Q: A phenylalanine sits amid charged and polar side chains at this site. What is the protein?

A: Large ribosomal subunit protein uL10 from Anaerococcus. The structures and binding outcomes here are all computed, and none has been measured.

Q: The target sequence is: MSEKAIAAKQEVVNEIKEKIENAQSVTLVGFDRMDVKEITDLRNKFREKNAEYKVYKNTMMRFAFQELGYEELIDELKGSNALIFSNEDLVNGPKVAVDYTKEGDEEKEKLVLKAGVVEGNFQTGEQMMAIATLPPTEALHSMLANVLQAPIRRLAGDLNNTVSKIAIALDAVREKKEQAGE

The starting minibinder is: QEVLSPREILFRFYVLLDDYIPGYDYGYGYDYDYGYLFYYGIPNFEDDEEFDRWMERAFDAFDRFLEDHPEYEPMREDMEEIRRYFEEYRRSR

Predicted structure:
């Protein structure tokens, strides 16, 4: 076996690691029985929202996940899998994936959100689906900045629902890690 | 000349499988004893006993695979090279 072939595969592992480290969110999805047209259509939907959908071999992802310390993702690497990189915000990638699962008559069996990583932290598939309902990252930052600048009493009623949704999602992640012994 | 690490040995093993056996990494279309065992695990590279057991099982399964699938006989020499790296590592520790 040539050193050139080994080096090429190592570059794929390095690529996965770099993309995970640079993304705002990463979603691991399972897919089944998608033809070339369906995969191309799905890639275009992600591209329109400044996200990237990329199919990798499980063995390449396994080495990348182990080396980055995402061992929980390794357990999900059964069947055909792809990664969604949401580079400019944390929501667009997950949102496109969830919207795709709701489309058409062939529901959810073709694409399943298995897990993910948000800002360096493991997320379950359920947590990734919850992230899909968050406001875009720019809007979220704007909401937080307004809370800091305005009187608390006036803003608490209007923003409490939005902040509560974010806090509930983050607390759910924290509680799950504590129950798992993190 | 240099001794390869467990990670490098296992990586070469998987690269060899990926290069020769299309669809191996999905686990579909192969017998239970070959694809499933190799595909879904990575040993703890810091645990030499676990690594040794993993690699011995992997080589045994590959030998059985070649007996059942002689069309892949060209892989044999490349796999024997990986065996040599494994034995060198075992001798070095």
């Amino acid at each position: 076996m040539s050193e050139k072939a080994i080096a090429a595969k190592q570059e794929v592992v390095n690529e996965i690691k770099e993309k995970i480290e640079n993304a705002q969110s990463v979603t691991l999805v399972g897919f089944d029985r998608m033809d070339v047209k369906e995969i191309t259509d799905l890639r275009n939907k992600f591209r329109e929202k400044n996200a990237e959908y990329k199919v990798y071999k499980n063995t390449m992802m396994r080495f990348a996940f182990q080396e980055l310390g995402y061992e929980e993702l390794i357990d999900e690497l059964k069947g055909s899998n792809a990664l969604i990189f949401s580079n400019e915000d944390l929501v667009n990638g997950p949102k496109v994936a969830v919207d795709y699962t709701k489309e058409g008559d062939e529901e959810k069996e073709k694409l399943v959100l298995k897990a993910g990583v948000v800002e360096g932290n493991f997320q379950t598939g359920e947590q990734m689906m919850a992230i899909a309902t968050l406001p875009p990252t720019e809007a979220l930052h704007s909401m937080l900045a307004n809370v800091l600048q305005a009187p608390i009493r006036r803003l608490a009623g209007d923003l409490n629902n939005t902040v509560s949704k974010i806090a509930i999602a983050l607390d759910a992640v924290r509680e799950k890690k504590e129950q798992a012994g993190e | 000349q240099e001794v390869l690490s467990p990670r490098e040995i296992l990586f070469r093993f998987y690269v060899l499988l990926d290069d020769y056996i299309p669809g191996y990494d999905y686990g579909y279309g192969y017998d239970y004893d070959y694809g499933y065992l190799f595909y879904y695990g990575i040993p703890n590279f810091e645990d030499d006993e676990e690594f040794d057991r993993w690699m011995e099982r992997a080589f045994d399964a590959f030998d059985r695979f070649l007996e059942d699938h002689p069309e892949y006989e060209p892989m044999r020499e490349d796999m024997e090279e990986i065996r040599r790296y494994f034995e060198e590592y075992r001798r070095s520790r």

Take binder glutamate 2 to proline with asparagine 44 to serine, both in loops without lasting target contact. Is this mutant predicted to be a poorer binder?

A: No, a better one, and it becomes the working design. Ser44 grazes target Gln66, binder Asp25 gains a hydrogen bond to target Thr59, and binder Arg12 leaves target Met1. The new bond may help, but neither swap can be credited alone.

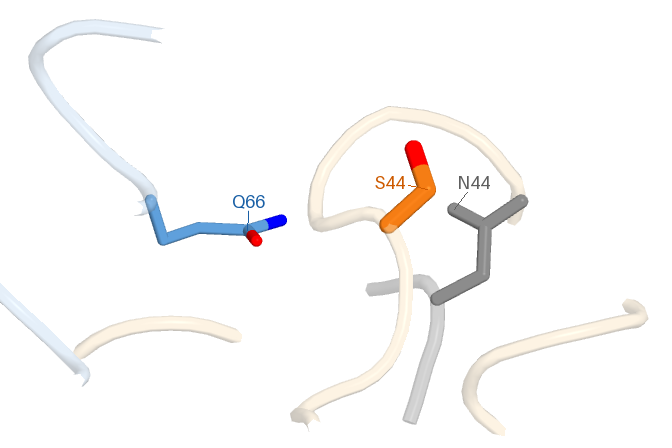
Asparagine 44 to serine, with the old side chain gray, the new one orange and target Gln66 blue. Throughout, dashed lines are the polar contacts of just the one model drawn; the discussion ignores those that don't recur across predictions.

Q: Binder Arg7, in helix 1, hydrogen-bonds to target Gln10, rests against Phe63 and pairs with Glu67. Could arginine 7 to lysine, with methionine 75 to leucine off the interface, cost some grip?

A: Yes, the predicted grip loosens. Lys7 keeps the salt bridge but loses target Gln10 and Phe63, suggesting that arginine's broader tip serves more partners.

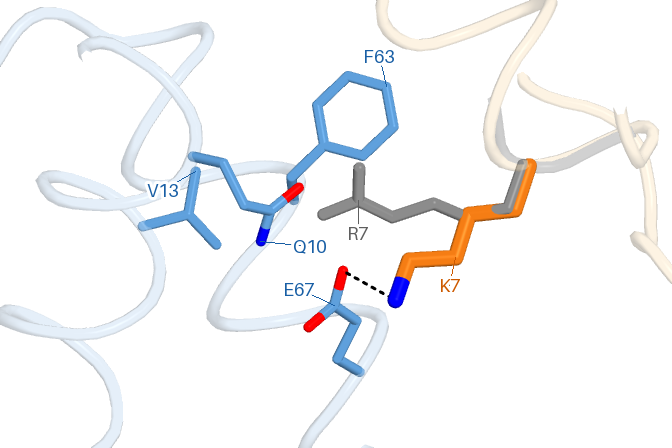
Arginine 7 to lysine, with target Gln10, Phe63 and Glu67.

Q: Binder Asp19 brushes target Lys9, while loop residue Asp25 hydrogen-bonds to target Asn58 and Thr59. With aspartate 19 to leucine and aspartate 25 to leucine, is binding diminished?

A: Yes, greatly, in the prediction. No reliable bound arrangement emerges, possibly because leucine cannot replace Asp25's side-chain hydrogen bonds.

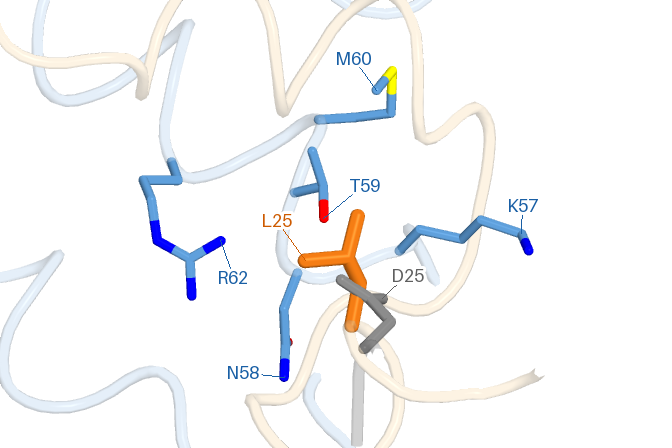
Aspartate 25 to leucine, overlaid on the earlier pose, with target Lys57, Asn58 and Thr59.

Q: Alanine 61 to aspartate and tyrosine 85 to phenylalanine alter noncontacting positions in binder helices 2 and 3. Are they worth keeping?

A: Yes, predicted binding improves, and both join the working design. Neither new residue engages the target, so contacts don't explain the gain.

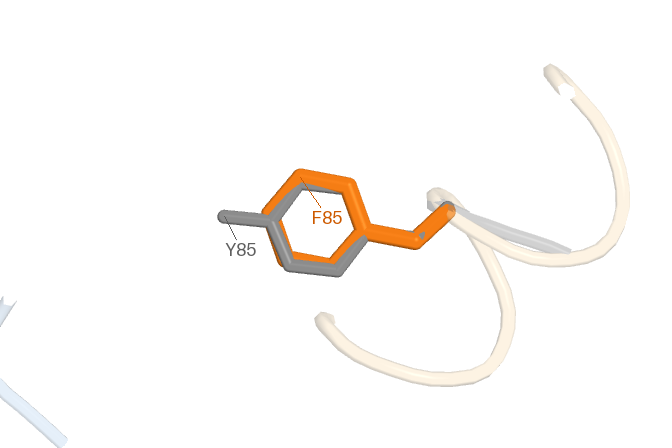
Tyrosine 85 to phenylalanine, with the old binder overlaid on the new pose.

Q: Binder Arg12 pairs with target Glu3 and touches Ile6; loop residue Ile42 lies against target Arg62, Phe63 and Gln66. Do arginine 12 to lysine and isoleucine 42 to tyrosine make a poorer binder?

A: Yes, a far poorer one is predicted, with no dependable placement. Lysine's shorter reach or tyrosine's bulk could be responsible.

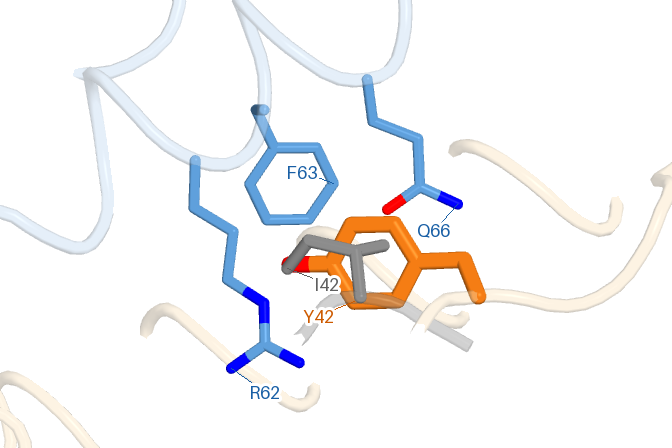
Isoleucine 42 to tyrosine, with target Arg62, Phe63 and Gln66.

Q: Arginine 12 to tryptophan replaces that same partner of target Glu3, and arginine 57 to aspartate changes a noncontacting spot in helix 2. Could they cost grip?

A: Yes, the modelled grip loosens sharply, leaving the binder's position uncertain. Tryptophan cannot form a salt bridge, though the charge reversal may also matter.

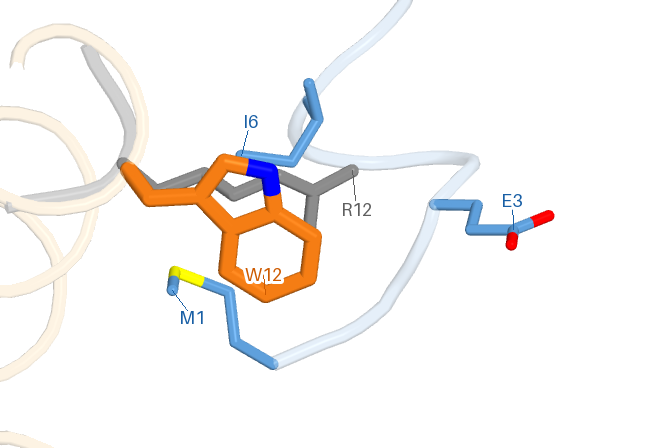
Arginine 12 to tryptophan, with target Met1, Glu3 and Ile6.

Q: Binder Asp19 now forms a salt bridge with target Lys9, while binder Arg57 has no target partner. Is binding diminished by aspartate 19 to valine with arginine 57 to histidine?

A: Yes, predicted binding falls steeply. Neither replacement holds the target, and binder Tyr28 loses target Gly79. The missing charge pair plausibly contributes.

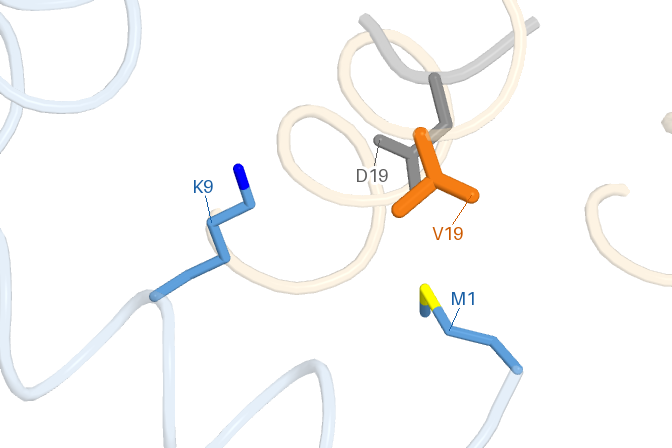
Aspartate 19 to valine, with target Met1 and Lys9.

Q: In the binder's loop, Tyr26 bonds backbone to backbone with target Gly79, and Ile42 covers the patch around target Phe63. Are tyrosine 26 to arginine and isoleucine 42 to glutamate worth adopting?

A: No, computed binding declines greatly. Arg26 preserves the backbone bond, but Glu42 abandons the patch for target Ile74, which suggests that a nonpolar side chain fits better there.

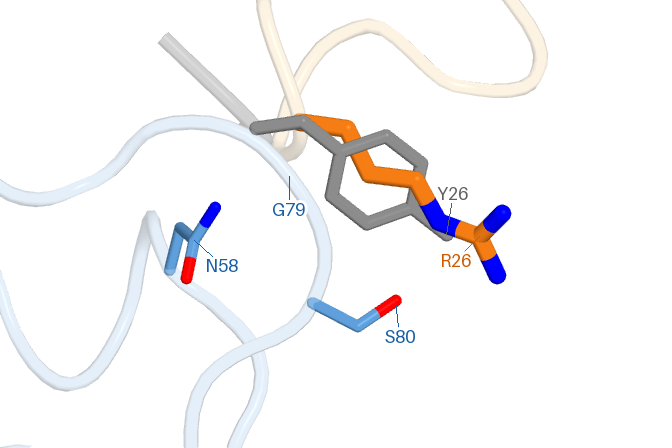
Tyrosine 26 to arginine, with target Asn58, Gly79 and Ser80.

Q: In that loop, Tyr24 skims target Thr59 and Arg62, and Gly41 just reaches target Ile74. Is a mutant with tyrosine 24 to aspartate and glycine 41 to alanine a poorer binder?

A: Yes, much poorer, as modelled. Asp24 loses contact, Ala41 grazes target Arg62, and the binder shifts. Despite new contacts elsewhere, its Asp19 and Asp25 lose their bonds to target Lys9 and Asn58, respectively. The original residues may support the loop's shape.

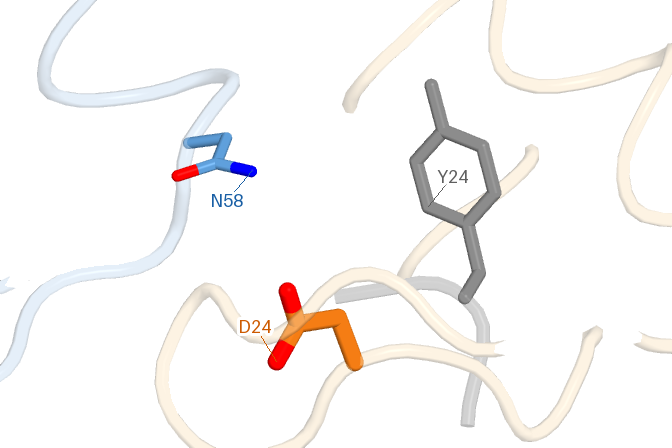
Tyrosine 24 to aspartate near target Asn58, with the old binder overlaid on the new pose.

Q: Aspartate 19 to phenylalanine replaces the partner of target Lys9, while arginine 53 to lysine lies off the interface in helix 2. Could the grip suffer?

A: Yes, it is predicted to loosen. Phe19 leans on target Met1, apparently too little compensation for the salt bridge.

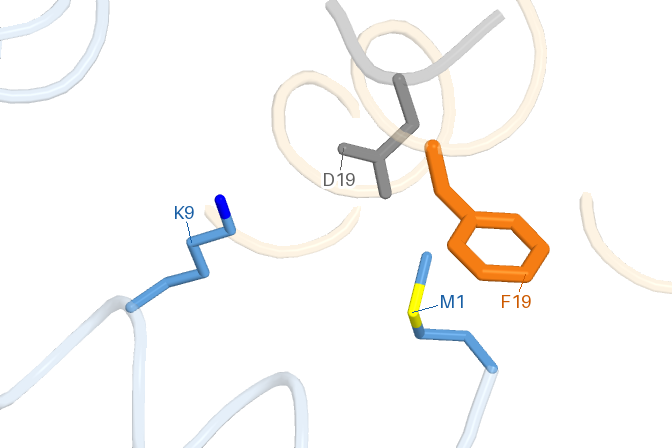
Aspartate 19 to phenylalanine, with target Met1 and Lys9.

Q: Aspartate 19 to tryptophan and aspartate 25 to glutamine change the residues bonding to target Lys9 and to Asn58, Thr59 and Arg62. Is binding diminished?

A: Yes, a large loss is predicted, and no trustworthy complex forms. Tryptophan lacks the charge, and glutamine may be too long for Asp25's hydrogen-bond network.

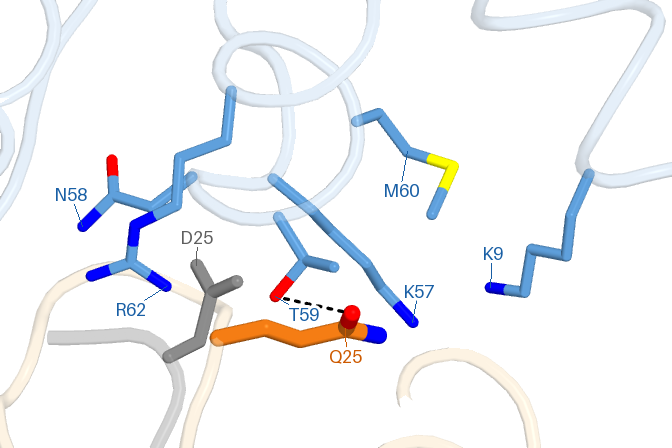
Aspartate 25 to glutamine, with target Lys57, Asn58, Thr59 and Arg62.

Q: Binder Tyr24 lightly touches target Thr59 and Arg62, and Asp78 in binder helix 3 hydrogen-bonds to target Met1's backbone. Would tyrosine 24 to aspartate with aspartate 78 to arginine be worth keeping?

A: No, expected binding drops steeply. Asp24 makes no lasting contact, and Arg78 merely rests against Met1. The binder moves, its Asp18 trading a salt bridge with target Lys57 for a hydrogen bond to Thr59. Both Asp24 mutants shift, which casts suspicion on that swap without isolating it.

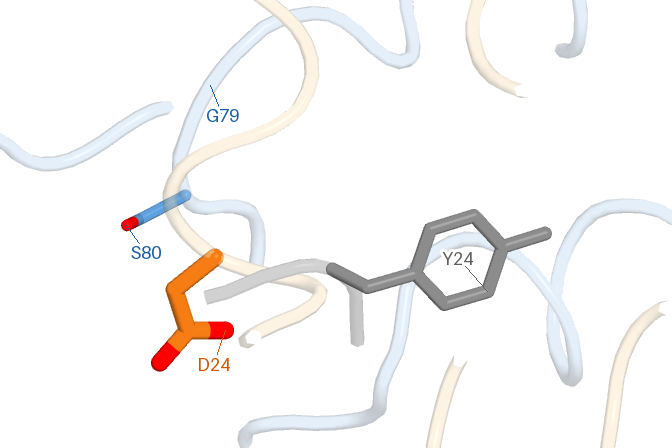
Tyrosine 24 to aspartate near target Gly79 and Ser80, with the old binder overlaid on the new pose.

Q: Arginine 12 to leucine changes the contact with target Glu3 and Ile6, and arginine 57 to valine lies outside the interface. Could they cost grip?

A: Yes, the computed grip is far looser. Leu12 meets target Met1, Ile6 and Ile166 in a shifted pose, while binder Phe11 loses target Ile6, Val13 and Met60. Arg12's salt bridge may help align helix 1.

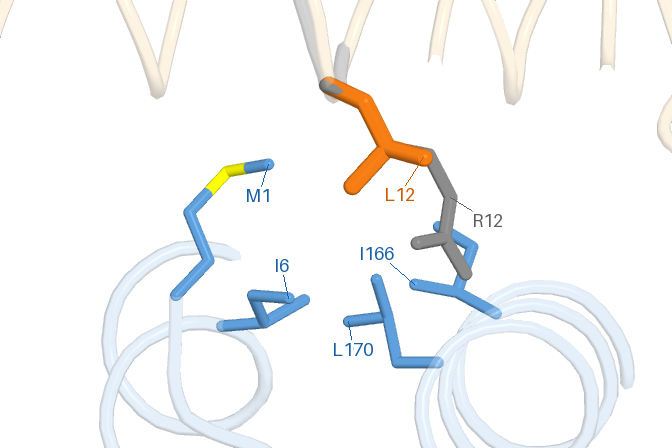
Arginine 12 to leucine near target Met1, Ile6 and Ile166, with the old binder overlaid on the new pose.

Q: In the binder's loop, Tyr30 has no regular target partner, while Tyr40 lies against target Asp75 and Lys78. With tyrosine 30 to histidine and tyrosine 40 to phenylalanine, is binding diminished?

A: No, predicted binding is enhanced, and both enter the working design. His30 stays off the target, while Phe40 settles against target Arg62 and hydrogen-bonds to it through its own backbone. Losing the hydroxyl may favor this arrangement, though His30 could contribute indirectly.

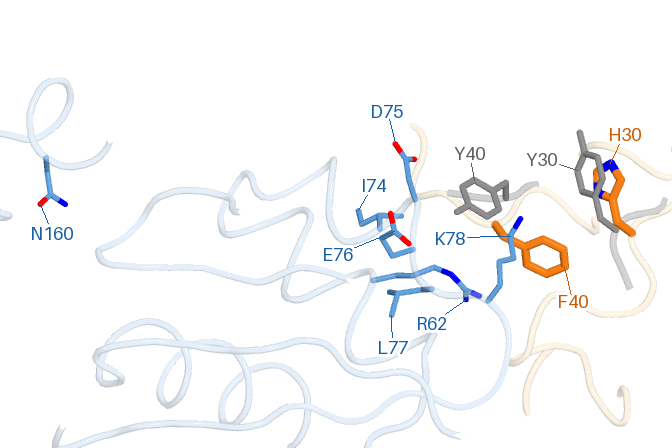
Tyrosine 40 to phenylalanine and tyrosine 30 to histidine, with target Arg62, Asp75 and Lys78.

Q: Binder Arg7 engages target Gln10, Phe63 and Glu67, and binder Asp19 meets target Met1 and Lys9. Are arginine 7 to lysine and aspartate 19 to lysine worth adopting?

A: No, predicted binding declines severely, with no convincing placement. Lys19 probably repels target Lys9, and Lys7 may again give up contacts.

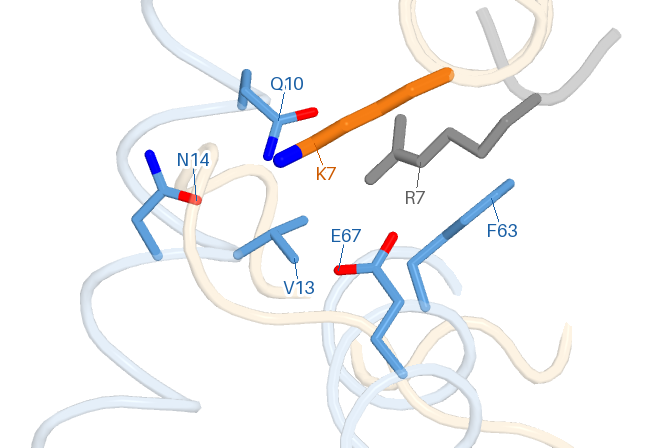
Arginine 7 to lysine, overlaid on the earlier pose, with target Gln10, Phe63 and Glu67.

Q: Binder Phe11 nestles among target Ile6, Lys9, Gln10, Val13, Met60 and Phe63, and binder Tyr26 holds target Gly79. Do phenylalanine 11 to threonine and tyrosine 26 to leucine make a poorer binder?

A: Yes, far poorer by prediction, and the bound arrangement is unresolved. Threonine is probably too small and polar for that pocket, although Leu26 may share the blame.

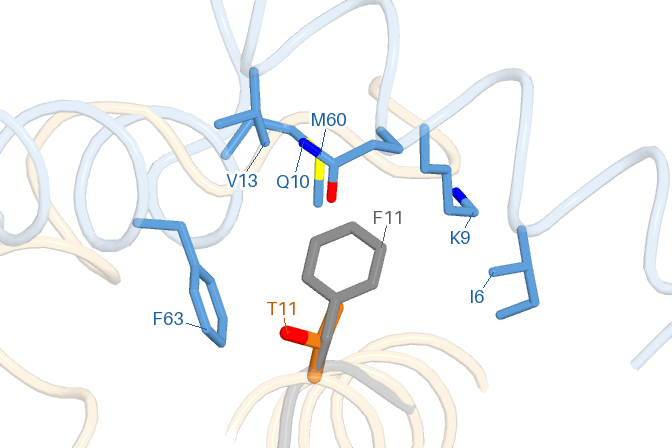
Phenylalanine 11 to threonine, overlaid on the earlier pose, with target Ile6, Val13, Met60 and Phe63.

Q: Which design comes out best overall?

A: The one carrying Pro2, His30, Phe40, Ser44, Asp61 and Phe85. It is predicted to bind far better than the start, with a confidently modelled interface.

Its sequence is: QPVLSPREILFRFYVLLDDYIPGYDYGYGHDYDYGYLFYFGIPSFEDDEEFDRWMERAFDDFDRFLEDHPEYEPMREDMEEIRRFFEEYRRSR

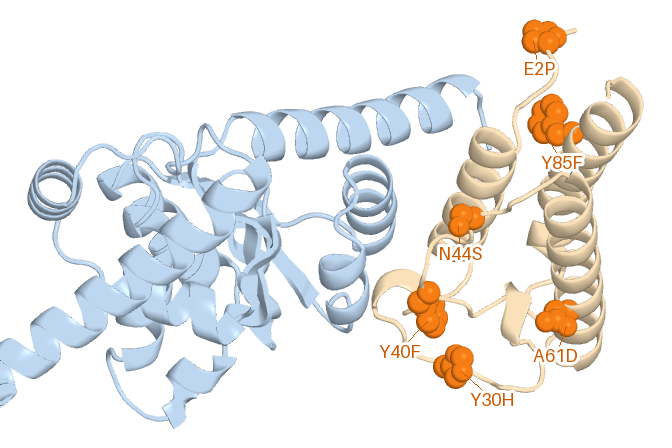
The final complex, with the target pale blue, the binder pale orange and side chains differing from the start as orange spheres.

Q: What does this target want from a binder?

A: Along binder helix 1, the predictions favor aromatic Phe11 in the pocket beside target Phe63, surrounded by complementary charges: Arg7, Arg12, Asp18 and Asp19 facing target Glu67, Glu3, Lys57 and Lys9, respectively. In the loop, they favor compact Asp25 bonding to target Asn58 and Thr59, Tyr26's backbone meeting target Gly79, and nonpolar Phe40 and Ile42 against target Arg62.

Because the swaps come in pairs, individual preferences remain inferences. Still, the predictions argue against shrinking binder Phe11, replacing Arg7 or Arg12 even with lysine, giving up Asp19 or Asp25, putting aspartate at position 24, or adding charge or bulk at position 42.